Editing a minibinder against a Bacillales nicotinamidase

Target, nicotinamidase from Bacillales: MKHSSPRMAMLIIDMINDFSFEDGQDLLASASHLPEKISILKKQLKSHHVPIIYVNDNYGRWQSDFKDLYSHCLQQQGNVREFNEMIKPEDDDYFVLKPQFSGFYATPLDILLRQLDVQTLLICGIAGNMCVHFTANDAYMRKFKLFIPSDLSASLTEEENDQAISIMSTVLRATTTPSDQLVINSMLKEADDYYERTI

Starting binder: MRYSSYLIPYDENTALYVLEDVTDEEIEEARREMRENGVSDVRLAAFYRRDGKYYAIFAVDLEEGRAFVRRRRR

Structure prediction before any mutation:
């Protein structure tokens, strides 16, 4: 039954993360507020049956099970563990593993979204000026309508993140309304209206 | 076999090998079988549950993937 499901999906970019790379601790500090805020919105969207898709780099572990990646992140200490605990993947979430910045590059994300009858994406996660931005560009090229809440992404610095949000708003026509100002039923209606105009 | 499988060309070099209604054990068995049968780079690209069935999708070389599927259907 295609019309019984929402016409939008939530993409959570690179939030399962051990921050072991260069500048990882700086990014963790900048992103420390994200897990709680994203988790709140995730819960609201799931209550409306919006598919939640974790789009995550596997950190060069293409021969590893993604479930092992999450366990690895939970075995870390302190802020890394807390970060991953708050954004816990659930059994009914979707998982796409990406080899490059964009979630669309060399992945089945586009095919999955078509099977879900989705043409609107809410994109959040890290880094705002990197994987989030590259994914949003590819989504725009595929004619997805975009919501990119300005408070649900982070980059190494606030300035870099603000610049990325600004470009995505003006060039990709993304709605960048902060997450606590979004009205869920209004977003879902916009997604339905957009689907009908483009499909 | 208990699960459905099929191959989708992704681009000129890459195919997606889709497993439908599969267990974690069957996912790992499929990965091992592909490697043992000439698929040189087997990458898990997605997994999820939908309508009570578990799906896994591997990204593989297009020619190697086609040869693997043809041999399995013997």
């Amino acid at each position: 039954m295609k019309h019984s499901s929402p016409r939008m999906a939530m993409l959570i970019i690179d939030m399962i993360n051990d921050f072991s790379f260069e500048d990882g601790q700086d990014l963790l500090a900048s992103a420390s507020h994200l897990p709680e805020k994203i988790s709140i919105l995730k819960k609201q969207l799931k209550s409306h049956h919006v598919p939640i898709i974790y789009v995550n780099d596997n950190y060069g572990r293409w021969q590893s099970d993604f479930k092992d990646l999450y366990s690895h992140c939970l075995q870390q200490q302190g802020n890394v563990r807390e970060f991953n605990e708050m954004i816990k993947p659930e059994d009914d979430d979707y998982f796409v593993l990406k080899p490059q910045f964009s979630g669309f590059y060399a992945t089945p994300l586009d095919i999955l979204l078509r099977q879900l009858d989705v043409q609107t994406l809410l994109i959040c996660g890290i880094a705002g000026n990197m994987c989030v931005h590259f994914t949003a560009n590819d989504a725009y090229m595929r004619k997805f309508k975009l919501f990119i809440p300005s408070d649900l992404s982070a980059s190494l610095t606030e300035e870099e993140n603000d610049q990325a949000i600004s470009i995505m708003s003006t060039v990709l026509r993304a709605t960048t309304t902060p997450s606590d100002q979004l009205v869920i039923n209004s977003m879902l209606k916009e997604a339905d209206d957009y689907y009908e105009r483009t499909i | 076999m208990r699960y459905s499988s099929y191959l989708i060309p992704y681009d000129e070099n890459t195919a997606l090998y889709v497993l439908e209604d599969v267990t974690d054990e069957e996912i790992e068995e499929a990965r091992r079988e592909m490697r043992e049968n000439g698929v040189s780079d087997v990458r898990l690209a997605a997994f999820y549950r939908r309508d009570g069935k578990y799906y896994a999708i591997f990204a593989v070389d297009l020619e190697e993937g086609r040869a693997f599927v043809r041999r399995r259907r013997r």

All structures and binding effects described here were computed, not measured.

Round 1. The starting binder, the first reference, received T to I at position 14, a strand site with no lasting target contact. The edit seemed favorable to predicted binding and was kept. I14 only grazed target A106, so the contacts explained little; isoleucine's greater hydrophobicity may have helped.

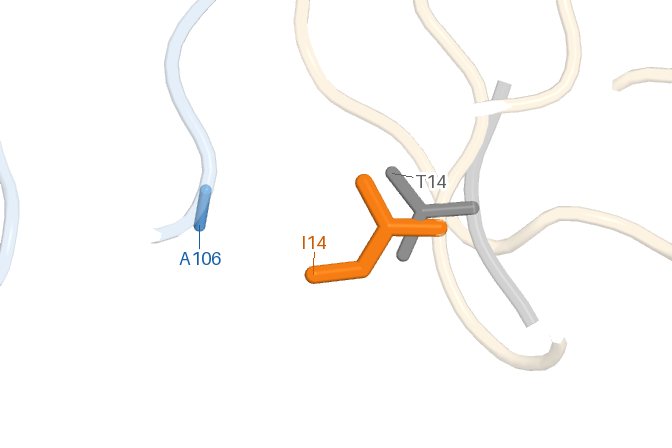
T to I at position 14 with target A106; close-ups show the old side chain in gray, the new one in orange and target residues in blue. Dashes in these pictures mark polar contacts in a single prediction; only those that persist from model to model count as bonds in the text.

Round 2. The edit was Y to S at position 10, where the loop tyrosine lay against target A106 and hydrogen-bonded to the backbone of target F104 and A106. Introducing it lowered predicted binding sharply. No reliable bound arrangement emerged. Serine retains a hydroxyl but probably lacked the reach and ring surface to hold this target loop.

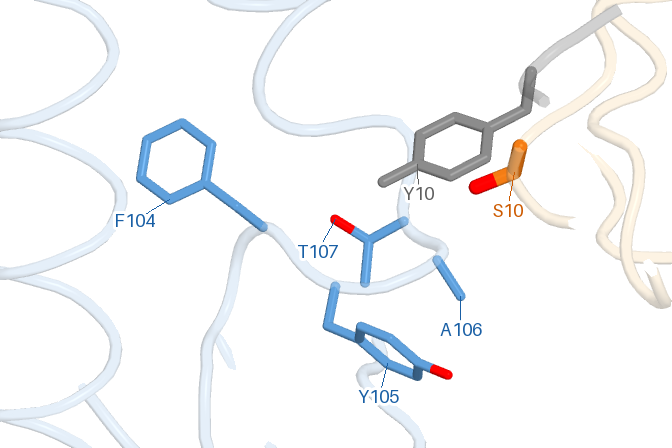
Y to S at position 10, with target F104, Y105, A106 and T107.

Round 3. Next came L to I at position 44, a strand residue touching target D65 and L97. This binder fell far short of the reference in predicted binding and could not be placed with confidence. The two residues are isomers, so shape was the likely cause: isoleucine branches right beside the backbone.

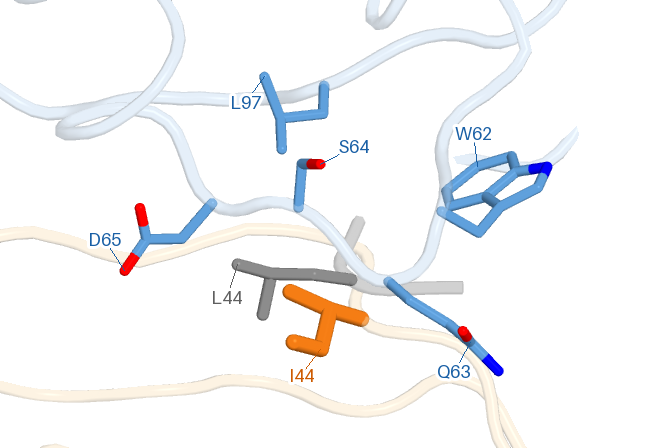
L to I at position 44, with target W62, Q63, S64, D65 and L97.

Round 4. The edit was L to F at position 16, where the leucine touched target P108. It appeared favorable to computed binding and joined the reference. F16 spread across target A106, T107, P108 and I111, while binder I8 gained contact with target I111 and binder R50 with target L116. The broad ring probably covered this largely nonpolar patch more fully.

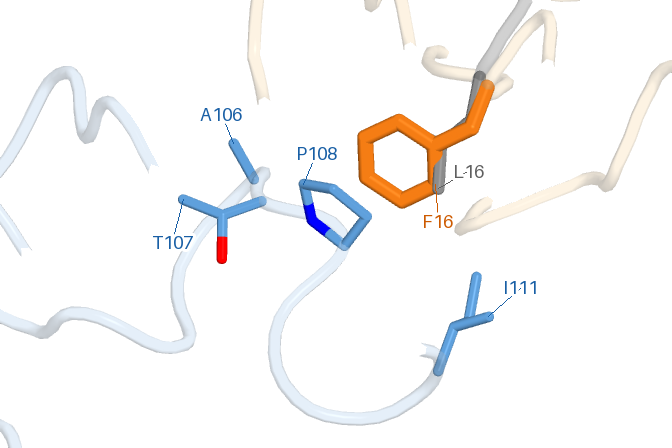
L to F at position 16, with target A106, T107, P108 and I111.

Round 5. Two edits came together, F to I at position 47 and Y to M at position 48. F47 had rested against target F66 and F95, pairing backbones with the latter, and Y48 against target Y94 and L112. The pair greatly lowered predicted binding. M48 retained the tyrosine's contacts, but I47 kept only the backbone hydrogen bond, and the contacts that binder I8 and R50 had just gained disappeared. Branching at 47 or removal of the ring at 48 could have been responsible.

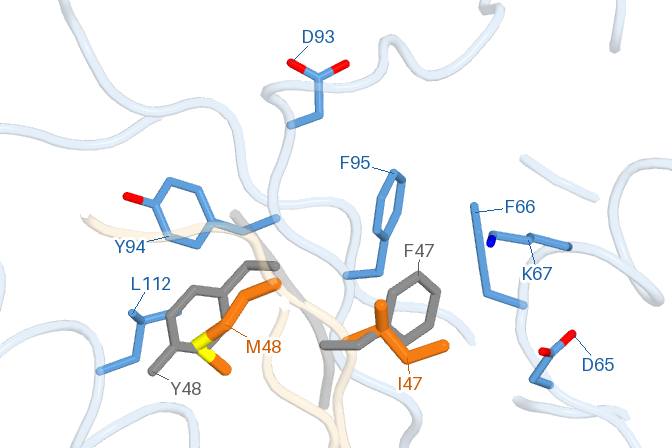
F to I at position 47 and Y to M at position 48, with target D65, F66, K67, D93, Y94, F95 and L112.

Round 6. The edit was F to W at position 47, replacing the ring that met target F66 and F95. This binder roughly matched the reference in predicted binding, and the edit was not kept. W47 preserved those contacts and the backbone bond, and also reached target L97. The site apparently had room for a larger ring without rewarding it.

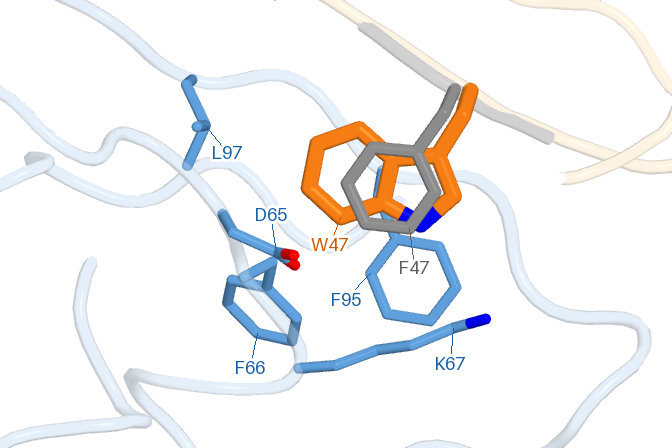
F to W at position 47, with target D65, F66, K67, F95 and L97.

Round 7. This round combined I to V at position 57, which touched target P108, with V to L at position 60, which had no stable target contact. The pair seemed inconsequential for predicted binding, so the reference stood. V57 still reached target P108 and L60 remained uninvolved, suggesting that these conservative edits disturbed little.

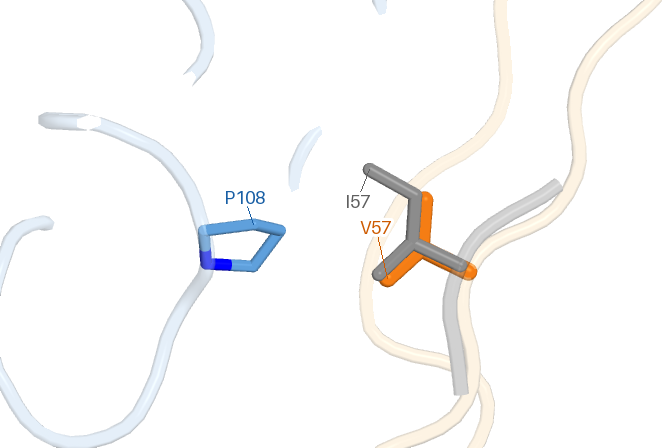
I to V at position 57, with target P108.

Round 8. The edits were R to I at position 31, a helix site without steady target contact, and L to G at position 44, which in this model only brushed target L97. Together they lowered computed binding markedly. G44 skimmed target W62 and L97, the binder shifted, and its Y10, F16 and R43 lost interactions with target A106. Glycine may have loosened the strand, although the edit at 31 could also have contributed.

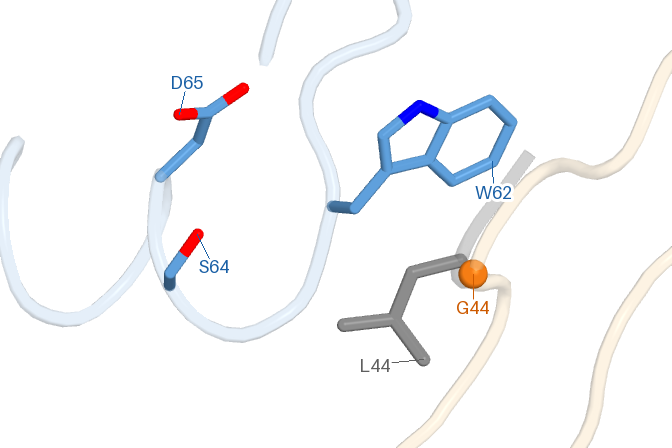
L to G at position 44, with target W62, S64 and D65.

Round 9. M to P at position 1 was paired with R to L at position 50. M1 had no persistent target contact, whereas R50 hydrogen-bonded to the backbone of target Q115 and touched target L116. This binder outperformed the reference in predicted binding and replaced it. P1 made no steady contact either, and L50 settled against target Q115. Leucine may have suited this helix end better than a flexible, charged arginine, but neither edit was tested alone.

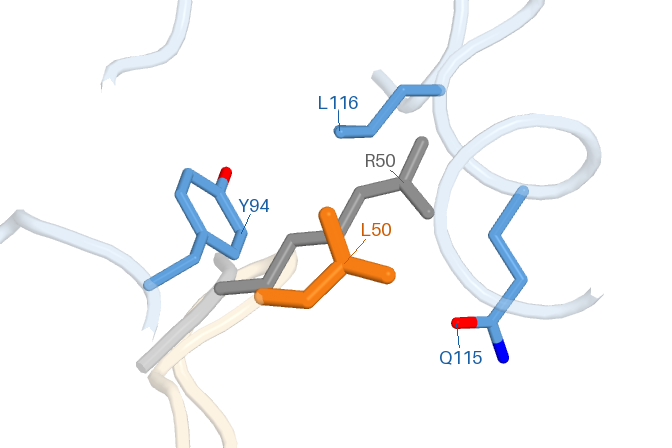
R to L at position 50, with target Y94, Q115 and L116.

Round 10. The edit was I to Y at position 8, a strand residue lying against target I111. It appeared strongly unfavorable to predicted binding. Y8 instead met target Y105 and A106 and hydrogen-bonded to the latter's backbone. Binder Y10 lost its hold on that same alanine, and binder L44 lost target L97. The new tyrosine probably competed with Y10, so its added contacts came at the expense of established ones.

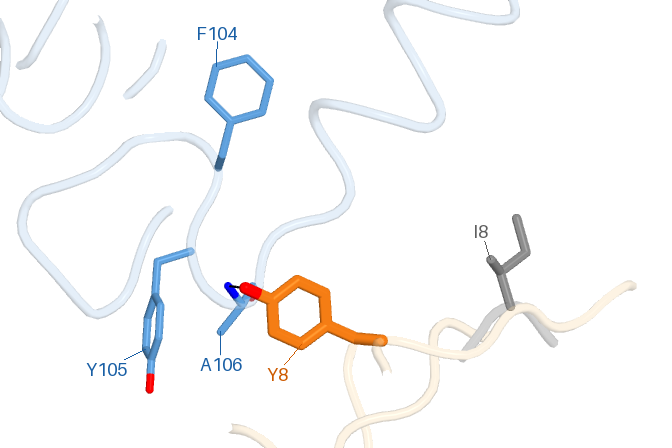
I to Y at position 8, with the old binder laid onto the new pose and target F104, Y105 and A106 drawn.

Round 11. F to W at position 47 was tried on the updated reference, where F47 still met target F66 and F95. Introducing it left predicted binding essentially intact, and it was not adopted. W47 again added target L97, but binder L44 lost that contact, so the larger ring may simply have taken over a neighbor's role.

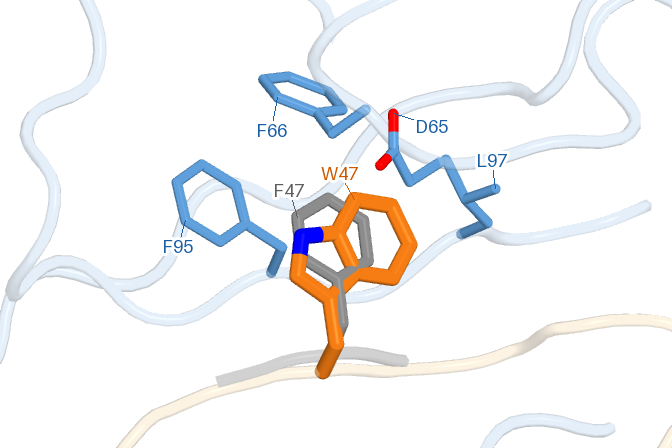
F to W at position 47, with target D65, F66, F95 and L97.

Round 12. The edit was F to Y at position 16, whose ring covered target A106, T107, P108 and I111. This binder badly underperformed the reference in modelled binding. Y16 kept those contacts and added hydrogen bonds to the backbone of target A106 and T107, yet binder F47 lost its side-chain contacts with target F66 and F95. Accommodating the hydroxyl may have tilted the binder, and burying a polar group can cost more than its hydrogen bonds repay.

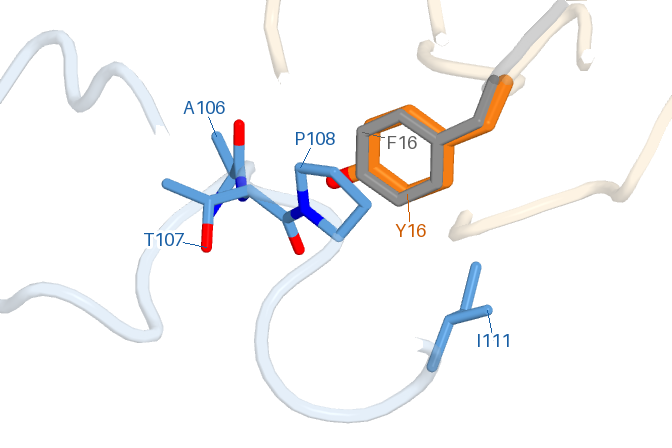
F to Y at position 16, with target A106, T107, P108 and I111.

Round 13. F to L at position 16 was combined with Y to F at position 48. F16 had covered the patch around target P108, while Y48 touched target Y94 and L112 and hydrogen-bonded to target Q115. The pair seemed highly unfavorable to predicted binding, and no dependable complex was obtained. Leucine reversed the gain of round 4, but earlier binders had docked with it, so losing the hydroxyl at 48 may have mattered too.

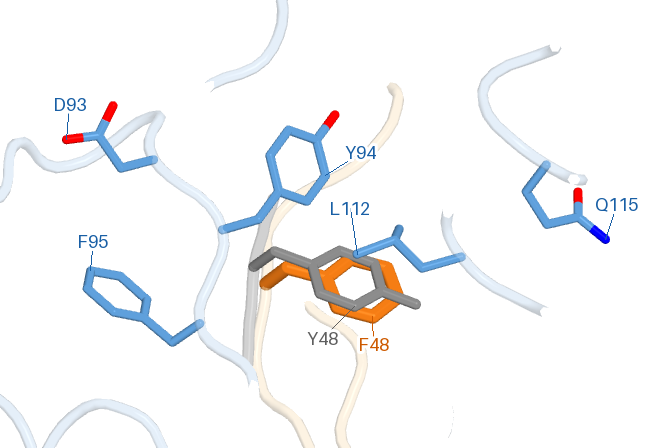
Y to F at position 48, with target D93, Y94, F95, L112 and Q115.

Round 14. The edit was A to V at position 45, where the alanine paired backbones with target L97 and touched target P108. Introducing it cut predicted binding steeply. V45 kept both interactions and reached target W62. However, the salt bridge from binder D24 to target K67 broke, binder F16 left target I111, and binder R43 left target P99. Extra bulk in this close-fitting spot probably pushed the surfaces out of alignment.

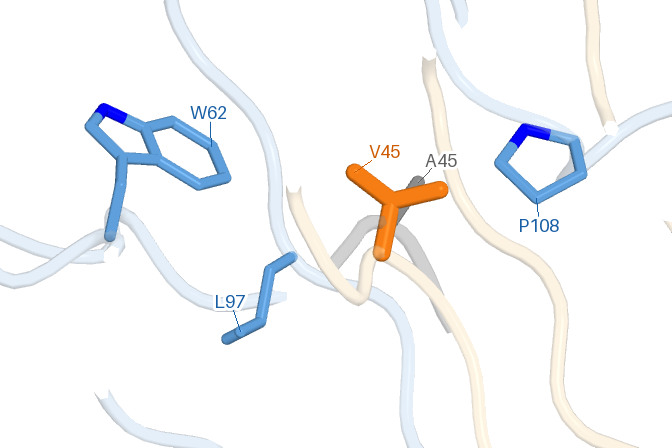
A to V at position 45, with target W62, L97 and P108.

Round 15. The edits were R to Q at position 43 and D to N at position 51. R43 had lain along target P99 and hydrogen-bonded to the backbone of target A106; D51 had no regular target contact. This binder trailed the reference by a wide margin in computed binding. It shifted, leaving Q43 just brushing target N58, W62 and L97, while binder L44 and F47 lost their side-chain contacts. Glutamine was plausibly too short to replace arginine, though a role for N51, still without target contact, could not be excluded.

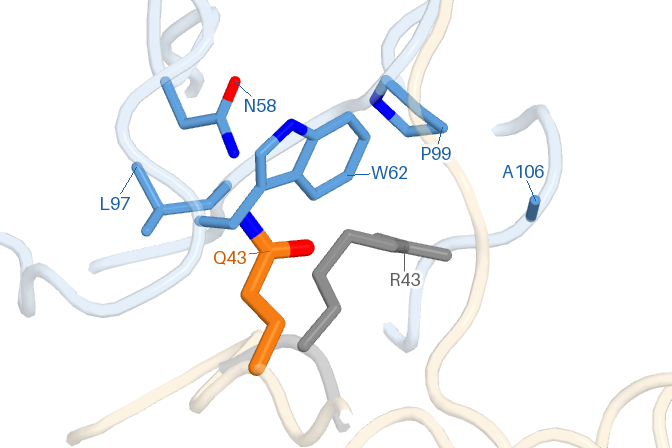
R to Q at position 43, with target N58, W62, L97, P99 and A106.

Round 16. The edit was F to M at position 47, replacing the ring beside target F66 and F95. It seemed to make little difference to predicted binding and was not kept. M47 touched target D65 instead but preserved the backbone bond to target F95. A ring was apparently dispensable here, so its removal alone was unlikely to explain round 5.

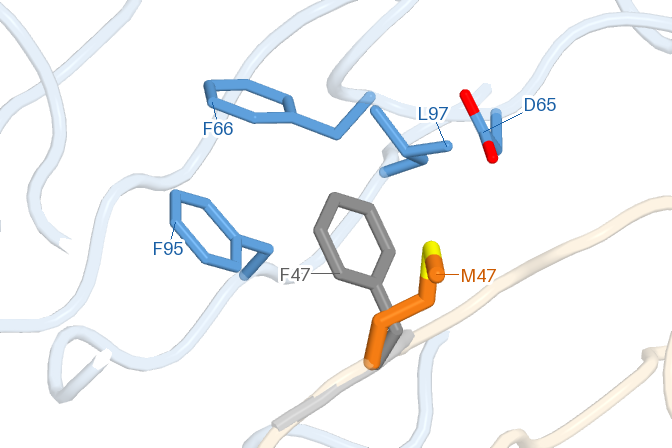
F to M at position 47, with target D65, F66, F95 and L97.

The best design was the reference from round 9, carrying M to P at position 1, T to I at position 14, L to F at position 16 and R to L at position 50. Its interface was modelled with confidence, and its predicted binding was far better than that of the starting binder.

Final binder: PRYSSYLIPYDENIAFYVLEDVTDEEIEEARREMRENGVSDVRLAAFYRLDGKYYAIFAVDLEEGRAFVRRRRR

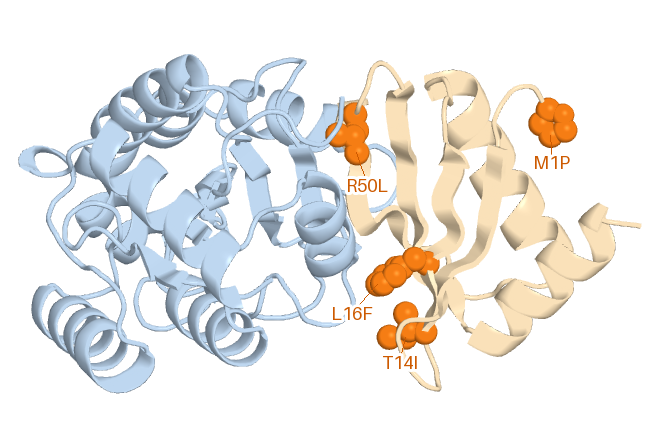
The whole final complex, with the target in pale blue, the binder in pale orange and side chains that differ from the start as orange spheres.

For this target, the predictions favored a binder strand that paired backbones with target F95 and L97. Along that binder strand, they favored a small alanine at 45 and leucine at 44, while 47 accepted phenylalanine, tryptophan or methionine. Binder R43, reaching target P99 and A106, and Y48, against target Y94, L112 and Q115, looked worth preserving, and leucine looked promising at 50, although all three positions were edited only in pairs.

Around target A106 to I111, the predictions favored a binder with tyrosine at 10 to reach the target backbone, phenylalanine at 16 to cover the nonpolar patch, and isoleucine at 8 and 14. They disfavored a short serine at 10, branching next to the backbone at 44 or 45, and tyrosine at 8 or 16, where new hydrogen bonds came with lost contacts elsewhere.